The target was the H/ACA RNA-protein complex protein Gar1 from Candidatus Marsarchaeota, or possibly one domain of it.

Target sequence: MKKLGKVLHVSPVTKRLILRCSEQLLPKGYVVDATGFVVGKIDDVFGPVTRPYCAVKLARGIDPEKYVGSQLFVVDVAEKSKNLRKAY

Starting nanobody, numbered sequentially along the chain: QVQLQESGGGSVQAGGSLTLSCAASGYTESIISMGWFRQAPGKENEGVAAIIIGFDLPTYADSVKGRFTISRDNAKDTVYLRMNSLKPEDTAIYYCASIPEDDSGDIGREYWGQGTQVTVSS

Modelled complex:
Amino acid sequence: MKKLGKVLHVSPVTKRLILRCSEQLLPKGYVVDATGFVVGKIDDVFGPVTRPYCAVKLARGIDPEKYVGSQLFVVDVAEKSKNLRKAY
Amino acid sequence: QVQLQESGGGSVQAGGSLTLSCAASGYTESIISMGWFRQAPGKENEGVAAIIIGFDLPTYADSVKGRFTISRDNAKDTVYLRMNSLKPEDTAIYYCASIPEDDSGDIGREYWGQGTQVTVSS
Repeated sequence: MKKLGKVLHVSPVTKRLILRCSEQLLPKGYVVDATGFVVGKIDDVFGPVTRPYCAVKLARGIDPEKYVGSQLFVVDVAEKSKNLRKAY
Repeated sequence: QVQLQESGGGSVQAGGSLTLSCAASGYTESIISMGWFRQAPGKENEGVAAIIIGFDLPTYADSVKGRFTISRDNAKDTVYLRMNSLKPEDTAIYYCASIPEDDSGDIGREYWGQGTQVTVSS
């Protein structure tokens, strides 16, 4: 898993976590905490190409303000999606 | 509703091994991640290991890397934590947790098991 960035604030309109991210092109990654447990997904990347911002949509019912100031990580699973078999 | 049942806890001497299991049932959405968390007396809950189920992508806390292995049985809805080279500081209640994803790609509400005790004596 790779560092995504530290949460700067919560968007008042979309309620997404806003952070500066280390990688611009993570369209299908899961956002994880320091342990690797999934907490959300990236759903937008915007701003300057050399230093972009990422918007993270958290799991339902989680208070996004509790993550302000936290370091988050990303696991890119787009390349692995074809290995998914019916497990349930 | 989702139910998680841990098993496999117990007492061992330092250097020993245990394997925990977590059986999931009752889910209506796809479970995308399962993980193990632990809480020692007087300490905060900490993550131990997690796996993104559909992609078999295991992750570990630094304190357990090389000693613990998370895995899953595709034929059974069960996730395992194999714990080797156990130390007294691994003594804790171990909890299984799960995260579902709906068809829209939204990450759903997390579910937790009741916990299983692991005690490692010196």

All structures and binding outcomes described here came from computational prediction, and none was measured.

The mutation G to W at position 54, when placed in the starting nanobody, left predicted binding about where it was. This CDR2 glycine had only grazed the target's L84, whereas the tryptophan lay against the target's K80. The pose shifted, bringing binder E110 to the target's R60 and I62 while binder E101 lost its hold on the target's Y30 and K41. Gains and losses may have cancelled, and the starting design remained the parent sequence.

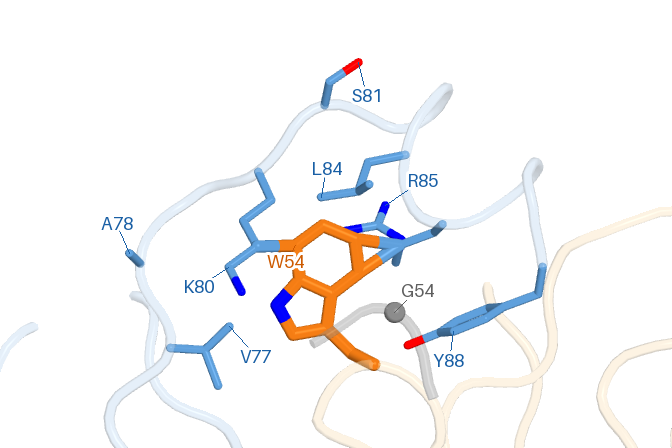
G to W at position 54 near target K80 and L84, with the old side chain in gray, the new one in orange and target residues in blue. Here and below, any dashes link polar atoms that lie close in one sampled model; the text follows the consensus of the predictions, so the two can differ.

A to Q at position 50, also in CDR2, had a roughly neutral influence on predicted binding. The glutamine kept the alanine's contact with the target's F37 and added a hydrogen bond to the backbone of target V38. In the shifted pose, CDR3 gained contacts with target K57, A59 and R60, but binder T59 lost its hydrogen bond to the backbone of target T35, and binder E101 left target Y30. The mutation was not kept.

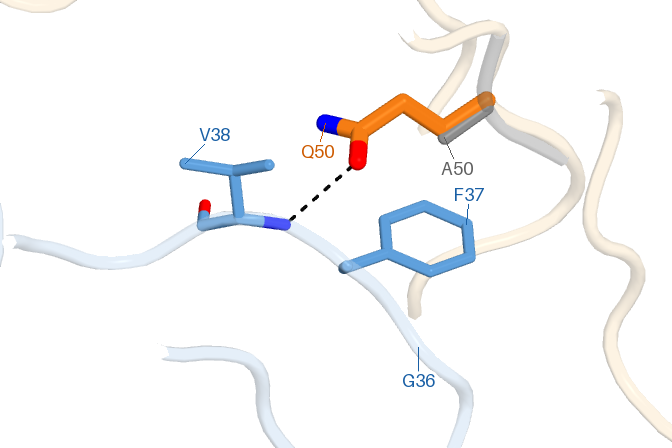
A to Q at position 50 beside target G36, F37 and V38, with the old binder laid onto the new pose.

A to V at the same position seemed to hurt modelled binding. The alanine had rested on the target's F37, but the valine mutant could not be placed reliably on the target. Since the larger glutamine had been tolerated, size alone was an unlikely cause. Valine branches close to the backbone and may have crowded a spot that a flexible chain could bend away from. Alanine was retained.

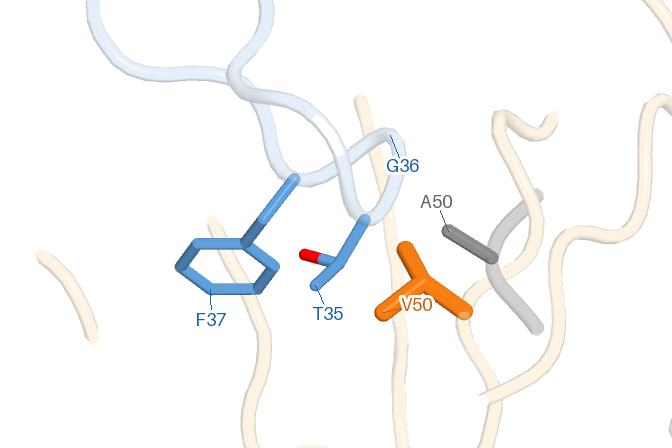
A to V at position 50 beside target T35, G36 and F37.

Grafting G to Y at position 108 onto the parent sequence left its predicted grip essentially unchanged. The CDR3 glycine had been only marginally in contact with target A59 and R60. The tyrosine lay against R60, and neighbouring binder R109 gained a backbone hydrogen bond to R60 and a contact with target I62. These extra contacts brought no evident benefit, and the mutant was set aside.

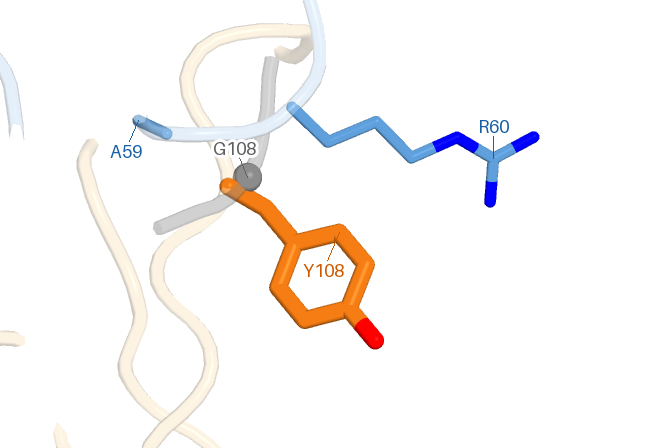
G to Y at position 108 next to target A59 and R60.

The next mutant carried I to E at position 107 in CDR3, and the predicted outcome was a decline in binding. The isoleucine had nestled among target Y30, V38, G40, K41 and A59, with its backbone hydrogen-bonded to that of R60. With glutamate, no dependable complex emerged. Despite the nearby lysine, this site probably suited a nonpolar group, since burying a carboxylate means stripping away its water. The isoleucine stayed.

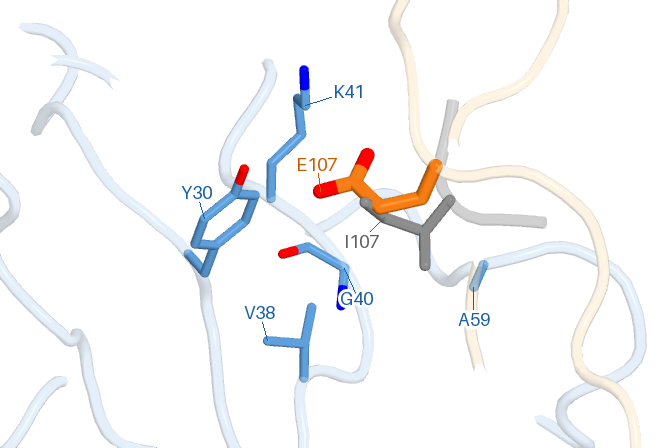
I to E at position 107 among target Y30, V38, G40, K41 and A59.

Once I to P at position 32 was in the sequence, expected affinity was lower. This CDR1 isoleucine had leaned on the ring of target Y30, and the proline mutant had no well-defined binding mode. Proline restricts the backbone and lacks an amide hydrogen, so it may have distorted the loop as well as removing a hydrophobic contact. It was rejected.

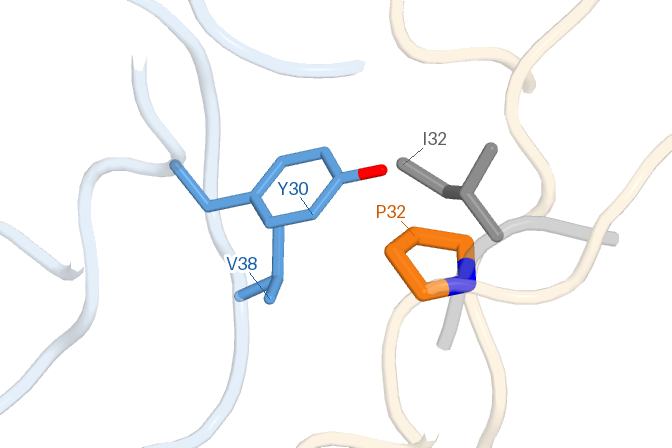
I to P at position 32 near target Y30 and V38.

G to M at position 35, introduced into the parent sequence, shifted predicted binding unfavorably. The glycine, at the end of CDR1, had sat just within reach of the target's F37, and with methionine the placement of the nanobody became uncertain. The absence of a side chain here may have been what left room for the target's ring, so glycine was retained.

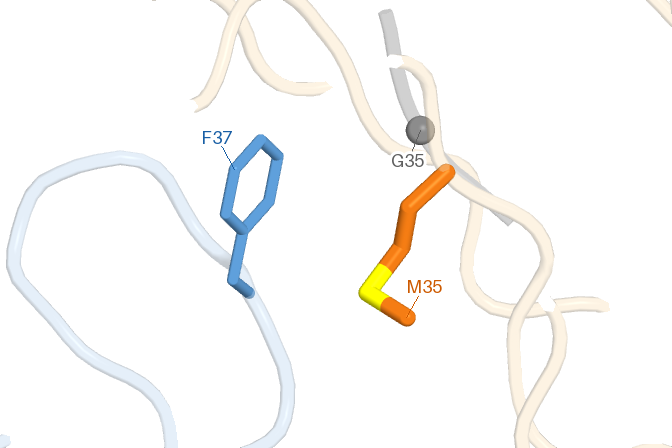
G to M at position 35 beside target F37.

I to F at position 31 in CDR1 had little influence on computed binding. Neither side chain made lasting contact with the target. Elsewhere, binder I99, R109 and E110 gained contacts with target A59 and R60, while binder E101 parted from target Y30 and K41. Position 31 appeared to lie outside the working interface, and the mutation was dropped.

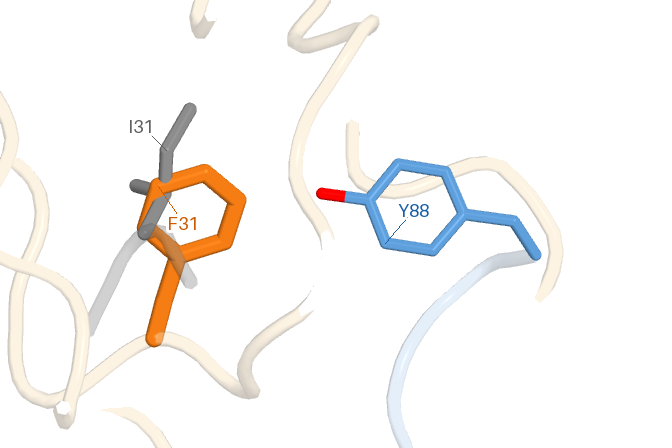
I to F at position 31, shown with target Y88.

R to Y at position 109 appeared to harm predicted binding. The CDR3 arginine had only brushed the target's R60, yet the tyrosine mutant yielded no trustworthy pose. So faint a contact did not explain the loss, although a rigid aromatic ring may have disturbed the loop's conformation. The parent sequence was unchanged.

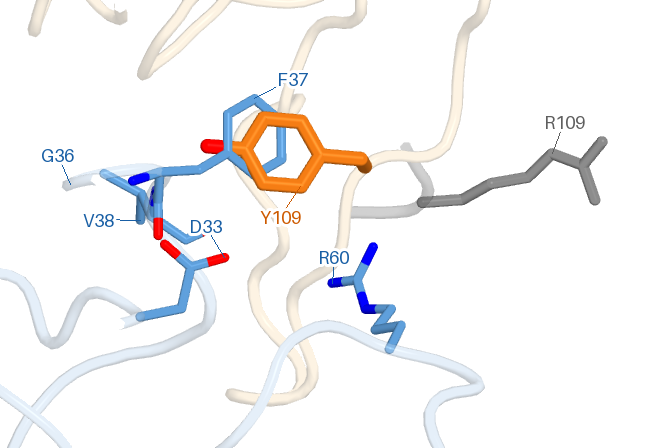
R to Y at position 109 with target F37, V38 and R60, the mutant laid onto the earlier design's pose.

Grafting G to E at position 54 onto the parent sequence improved its predicted grip. Where the glycine had skimmed target L84, the glutamate made only glancing contact with target Y30. The pose shifted so that binder I99 met target A59, binder G108 formed a backbone hydrogen bond with target R60, and binder R109 lay against R60, while binder E101 gave up target Y30 and K41. Because the glutamate formed no salt bridge, and tryptophan here had been neutral, the benefit probably came indirectly through this particular reseating. The mutant became the parent sequence.

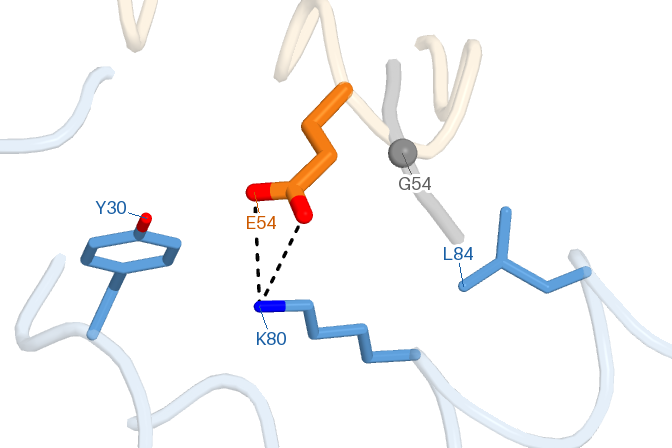
G to E at position 54 with target Y30, K80 and L84.

The binder was then changed from I to V at position 99 in CDR3, and the computed outcome was an improvement. The isoleucine had contacted target F37 and A59, and the valine contacted F37 and V38. Binder S33 also gained a contact with target F37 and a hydrogen bond to the backbone of V38, and binder A50 reached target T35. Removing one carbon while staying hydrophobic plausibly let the surfaces settle closer. The valine was carried forward.

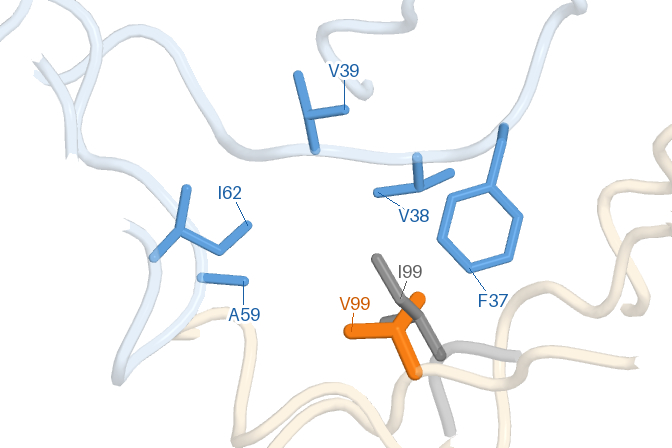
I to V at position 99 near target F37, V38 and A59.

With I to F at position 107 in the sequence, predicted affinity was lower. The phenylalanine touched the same target residues as the isoleucine, namely Y30, V38, G40, K41 and A59, so the contacts did not account for the decline. Taken with the glutamate mutant, the result suggested that the site needed the shape of a compact aliphatic side chain as well as its hydrophobicity. Isoleucine was again retained.

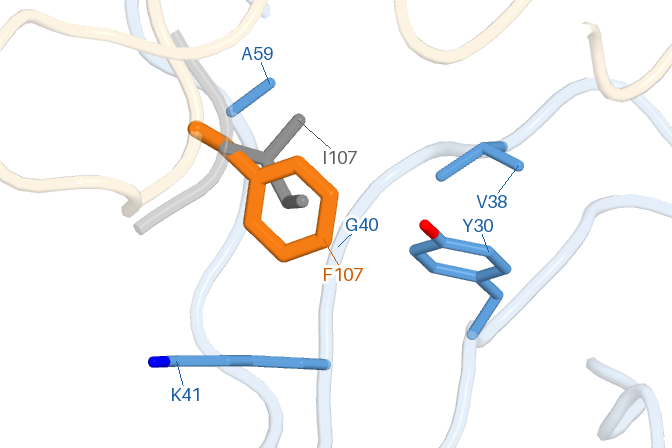
I to F at position 107 among target Y30, V38, G40, K41 and A59.

E to Y at position 101, when placed in the parent sequence, shifted predicted binding favorably. In this parent the CDR3 glutamate was once more paired with target K41 in a salt bridge, which the tyrosine exchanged for a hydrogen bond to target Y30. The salt bridge had come and gone among earlier mutants and may have been worth little, while a neutral side chain would cost less to shield from water. The tyrosine was kept.

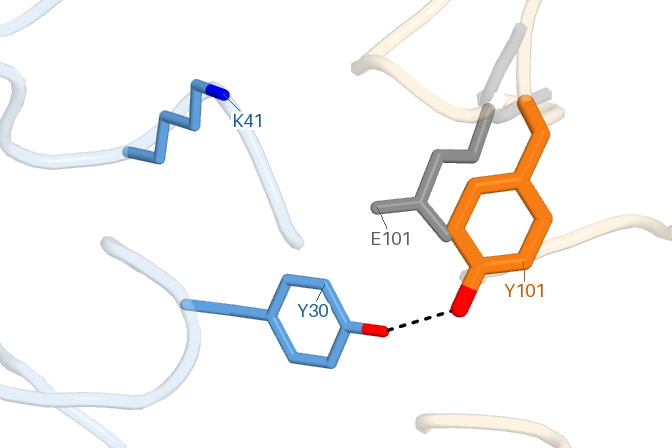
E to Y at position 101 beside target Y30 and K41.

E to L at position 110 in CDR3 favored binding in the prediction. The glutamate had rested on target I62 and made a backbone hydrogen bond with target R60. Leucine preserved both and also reached the target's F37, while binder D106 came to lie against target K41. Replacing a charge with a hydrocarbon between these nonpolar target side chains was the likely source of the gain. This mutant became the parent sequence.

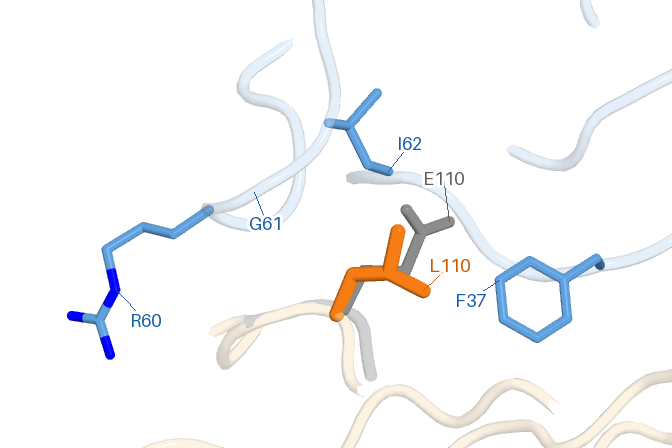
E to L at position 110 near target F37, R60 and I62.

G to L at position 108 seemed to hurt computed binding. The leucine kept the glycine's backbone hydrogen bond with target R60 and entered the site formed by target Y30, G40, K41 and A59, previously held by binder I107. That isoleucine now met R60, and binder Y101 gained a hydrogen bond to K41, but binder A50 lost target T35 and G36, and binder I52 lost target Y30. Tyrosine, lying against R60, had been tolerated in an earlier parent, so the fault was probably competition for the I107 site rather than bulk itself. Glycine stayed.

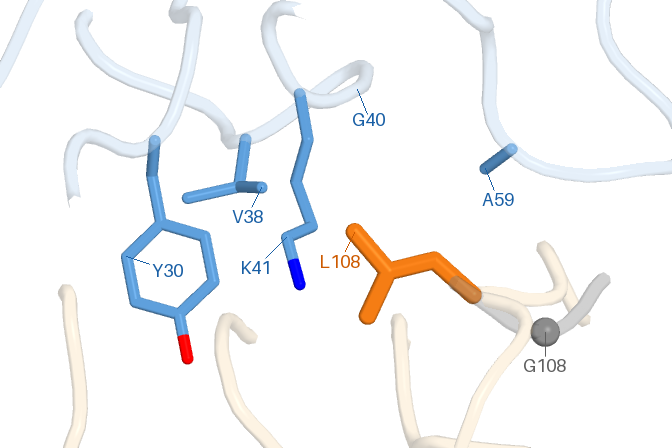
G to L at position 108 among target Y30, G40, K41 and A59.

Grafting A to Y at position 97 onto the parent sequence greatly loosened its predicted grip. Both side chains, at the base of CDR3, contacted the target's F37. With tyrosine, however, binder S33 lost both that ring and its hydrogen bond to the backbone of target V38, and binder A50 lost target T35. A new contact between binder L57 and target V75 did not compensate. The large ring probably wedged the surfaces apart, and it was rejected.

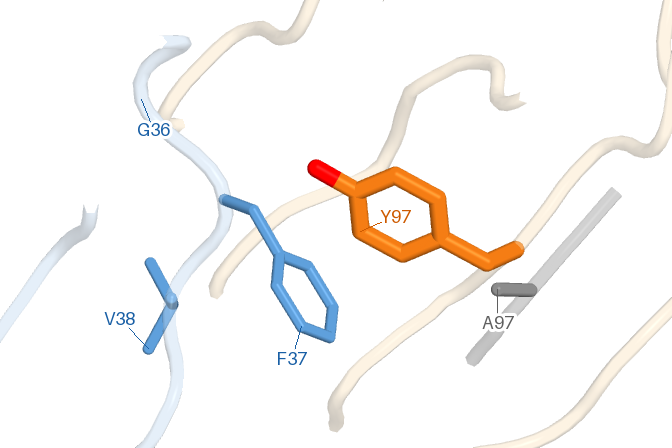
A to Y at position 97 beside target G36, F37 and V38.

A further mutant carried R to Q at position 109, and the predicted outcome was no appreciable change. The glutamine lay against target R60 as the arginine had, without placing two positive charges together. Any relief may have been offset as binder A50 left target T35 and G36 and binder D106 stopped resting on target K41. Unlike tyrosine, a flexible polar residue was thus tolerated here, but the parent kept its arginine.

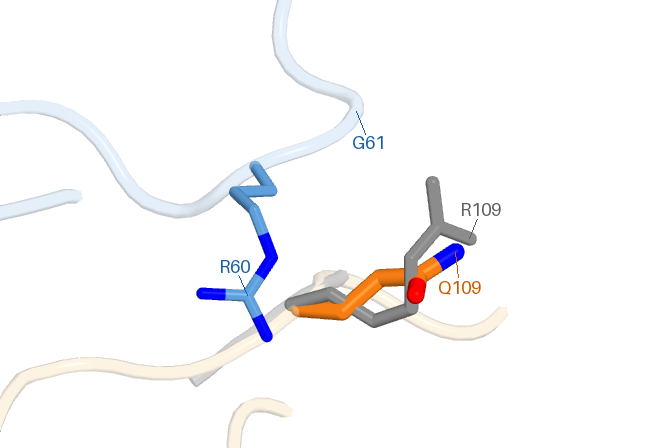
R to Q at position 109 next to target R60 and G61.

Once L to Y at position 110 was in the sequence, expected affinity was far lower. The tyrosine kept the leucine's contacts with target F37, I62 and the R60 backbone, and extended to A59 and V38, hydrogen-bonding to the latter's backbone. Binder F55 also gained target D76. However, binder S33 lost its own bond to V38, and both S33 and binder V99 lost the target's F37. The tyrosine apparently reached too far and displaced well-fitted neighbours, so leucine was retained.

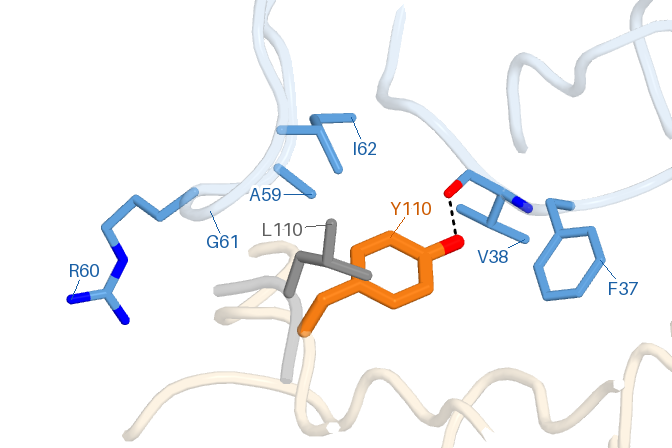
L to Y at position 110 among target F37, V38, A59, R60 and I62.

The best design combined G to E at position 54, I to V at position 99, E to Y at position 101 and E to L at position 110. It was predicted to bind far better than the starting nanobody, and its interface was modelled with confidence.

Final sequence: QVQLQESGGGSVQAGGSLTLSCAASGYTESIISMGWFRQAPGKENEGVAAIIIEFDLPTYADSVKGRFTISRDNAKDTVYLRMNSLKPEDTAIYYCASVPYDDSGDIGRLYWGQGTQVTVSS

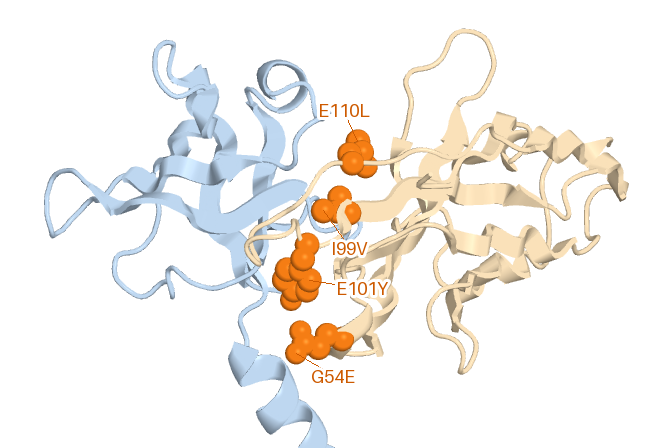
The whole final complex, with the target in pale blue, the binder in pale orange and side chains that differ from the start as orange spheres.

Overall, the predictions favored a binder that closely enclosed the target's F37, using S33, A50, A97, V99, L110 and its own framework F37. Around this ring they preferred small residues at binder positions 35, 50 and 97, valine over isoleucine at 99, and leucine at 110, which also covered target I62. A second site, formed by target Y30, G40, K41 and A59, favored isoleucine at binder position 107, with glycine beside it at 108. Binder I32, I52 and F55 extended the nonpolar surface across target Y30, V38, V75 and V77.

The favored polar contacts were hydrogen bonds from binder S33 and T59 to the target backbone at V38 and T35, from the backbone of binder G108 and L110 to that of target R60, and from binder Y101 to target Y30, together with salt bridges from binder D106 to target K41 and K57. Glutamate was preferred at binder position 54, apparently for its effect on the pose, and either arginine or glutamine served at 109.

The predictions disfavored crowding the target's F37, above all with tyrosine at binder position 97 or 110, and also with methionine at 35 or valine at 50. They likewise went against glutamate or phenylalanine at 107, leucine at 108, tyrosine at 109 and proline at 32. Added contacts tended to help modelled binding only when they left the existing fit intact.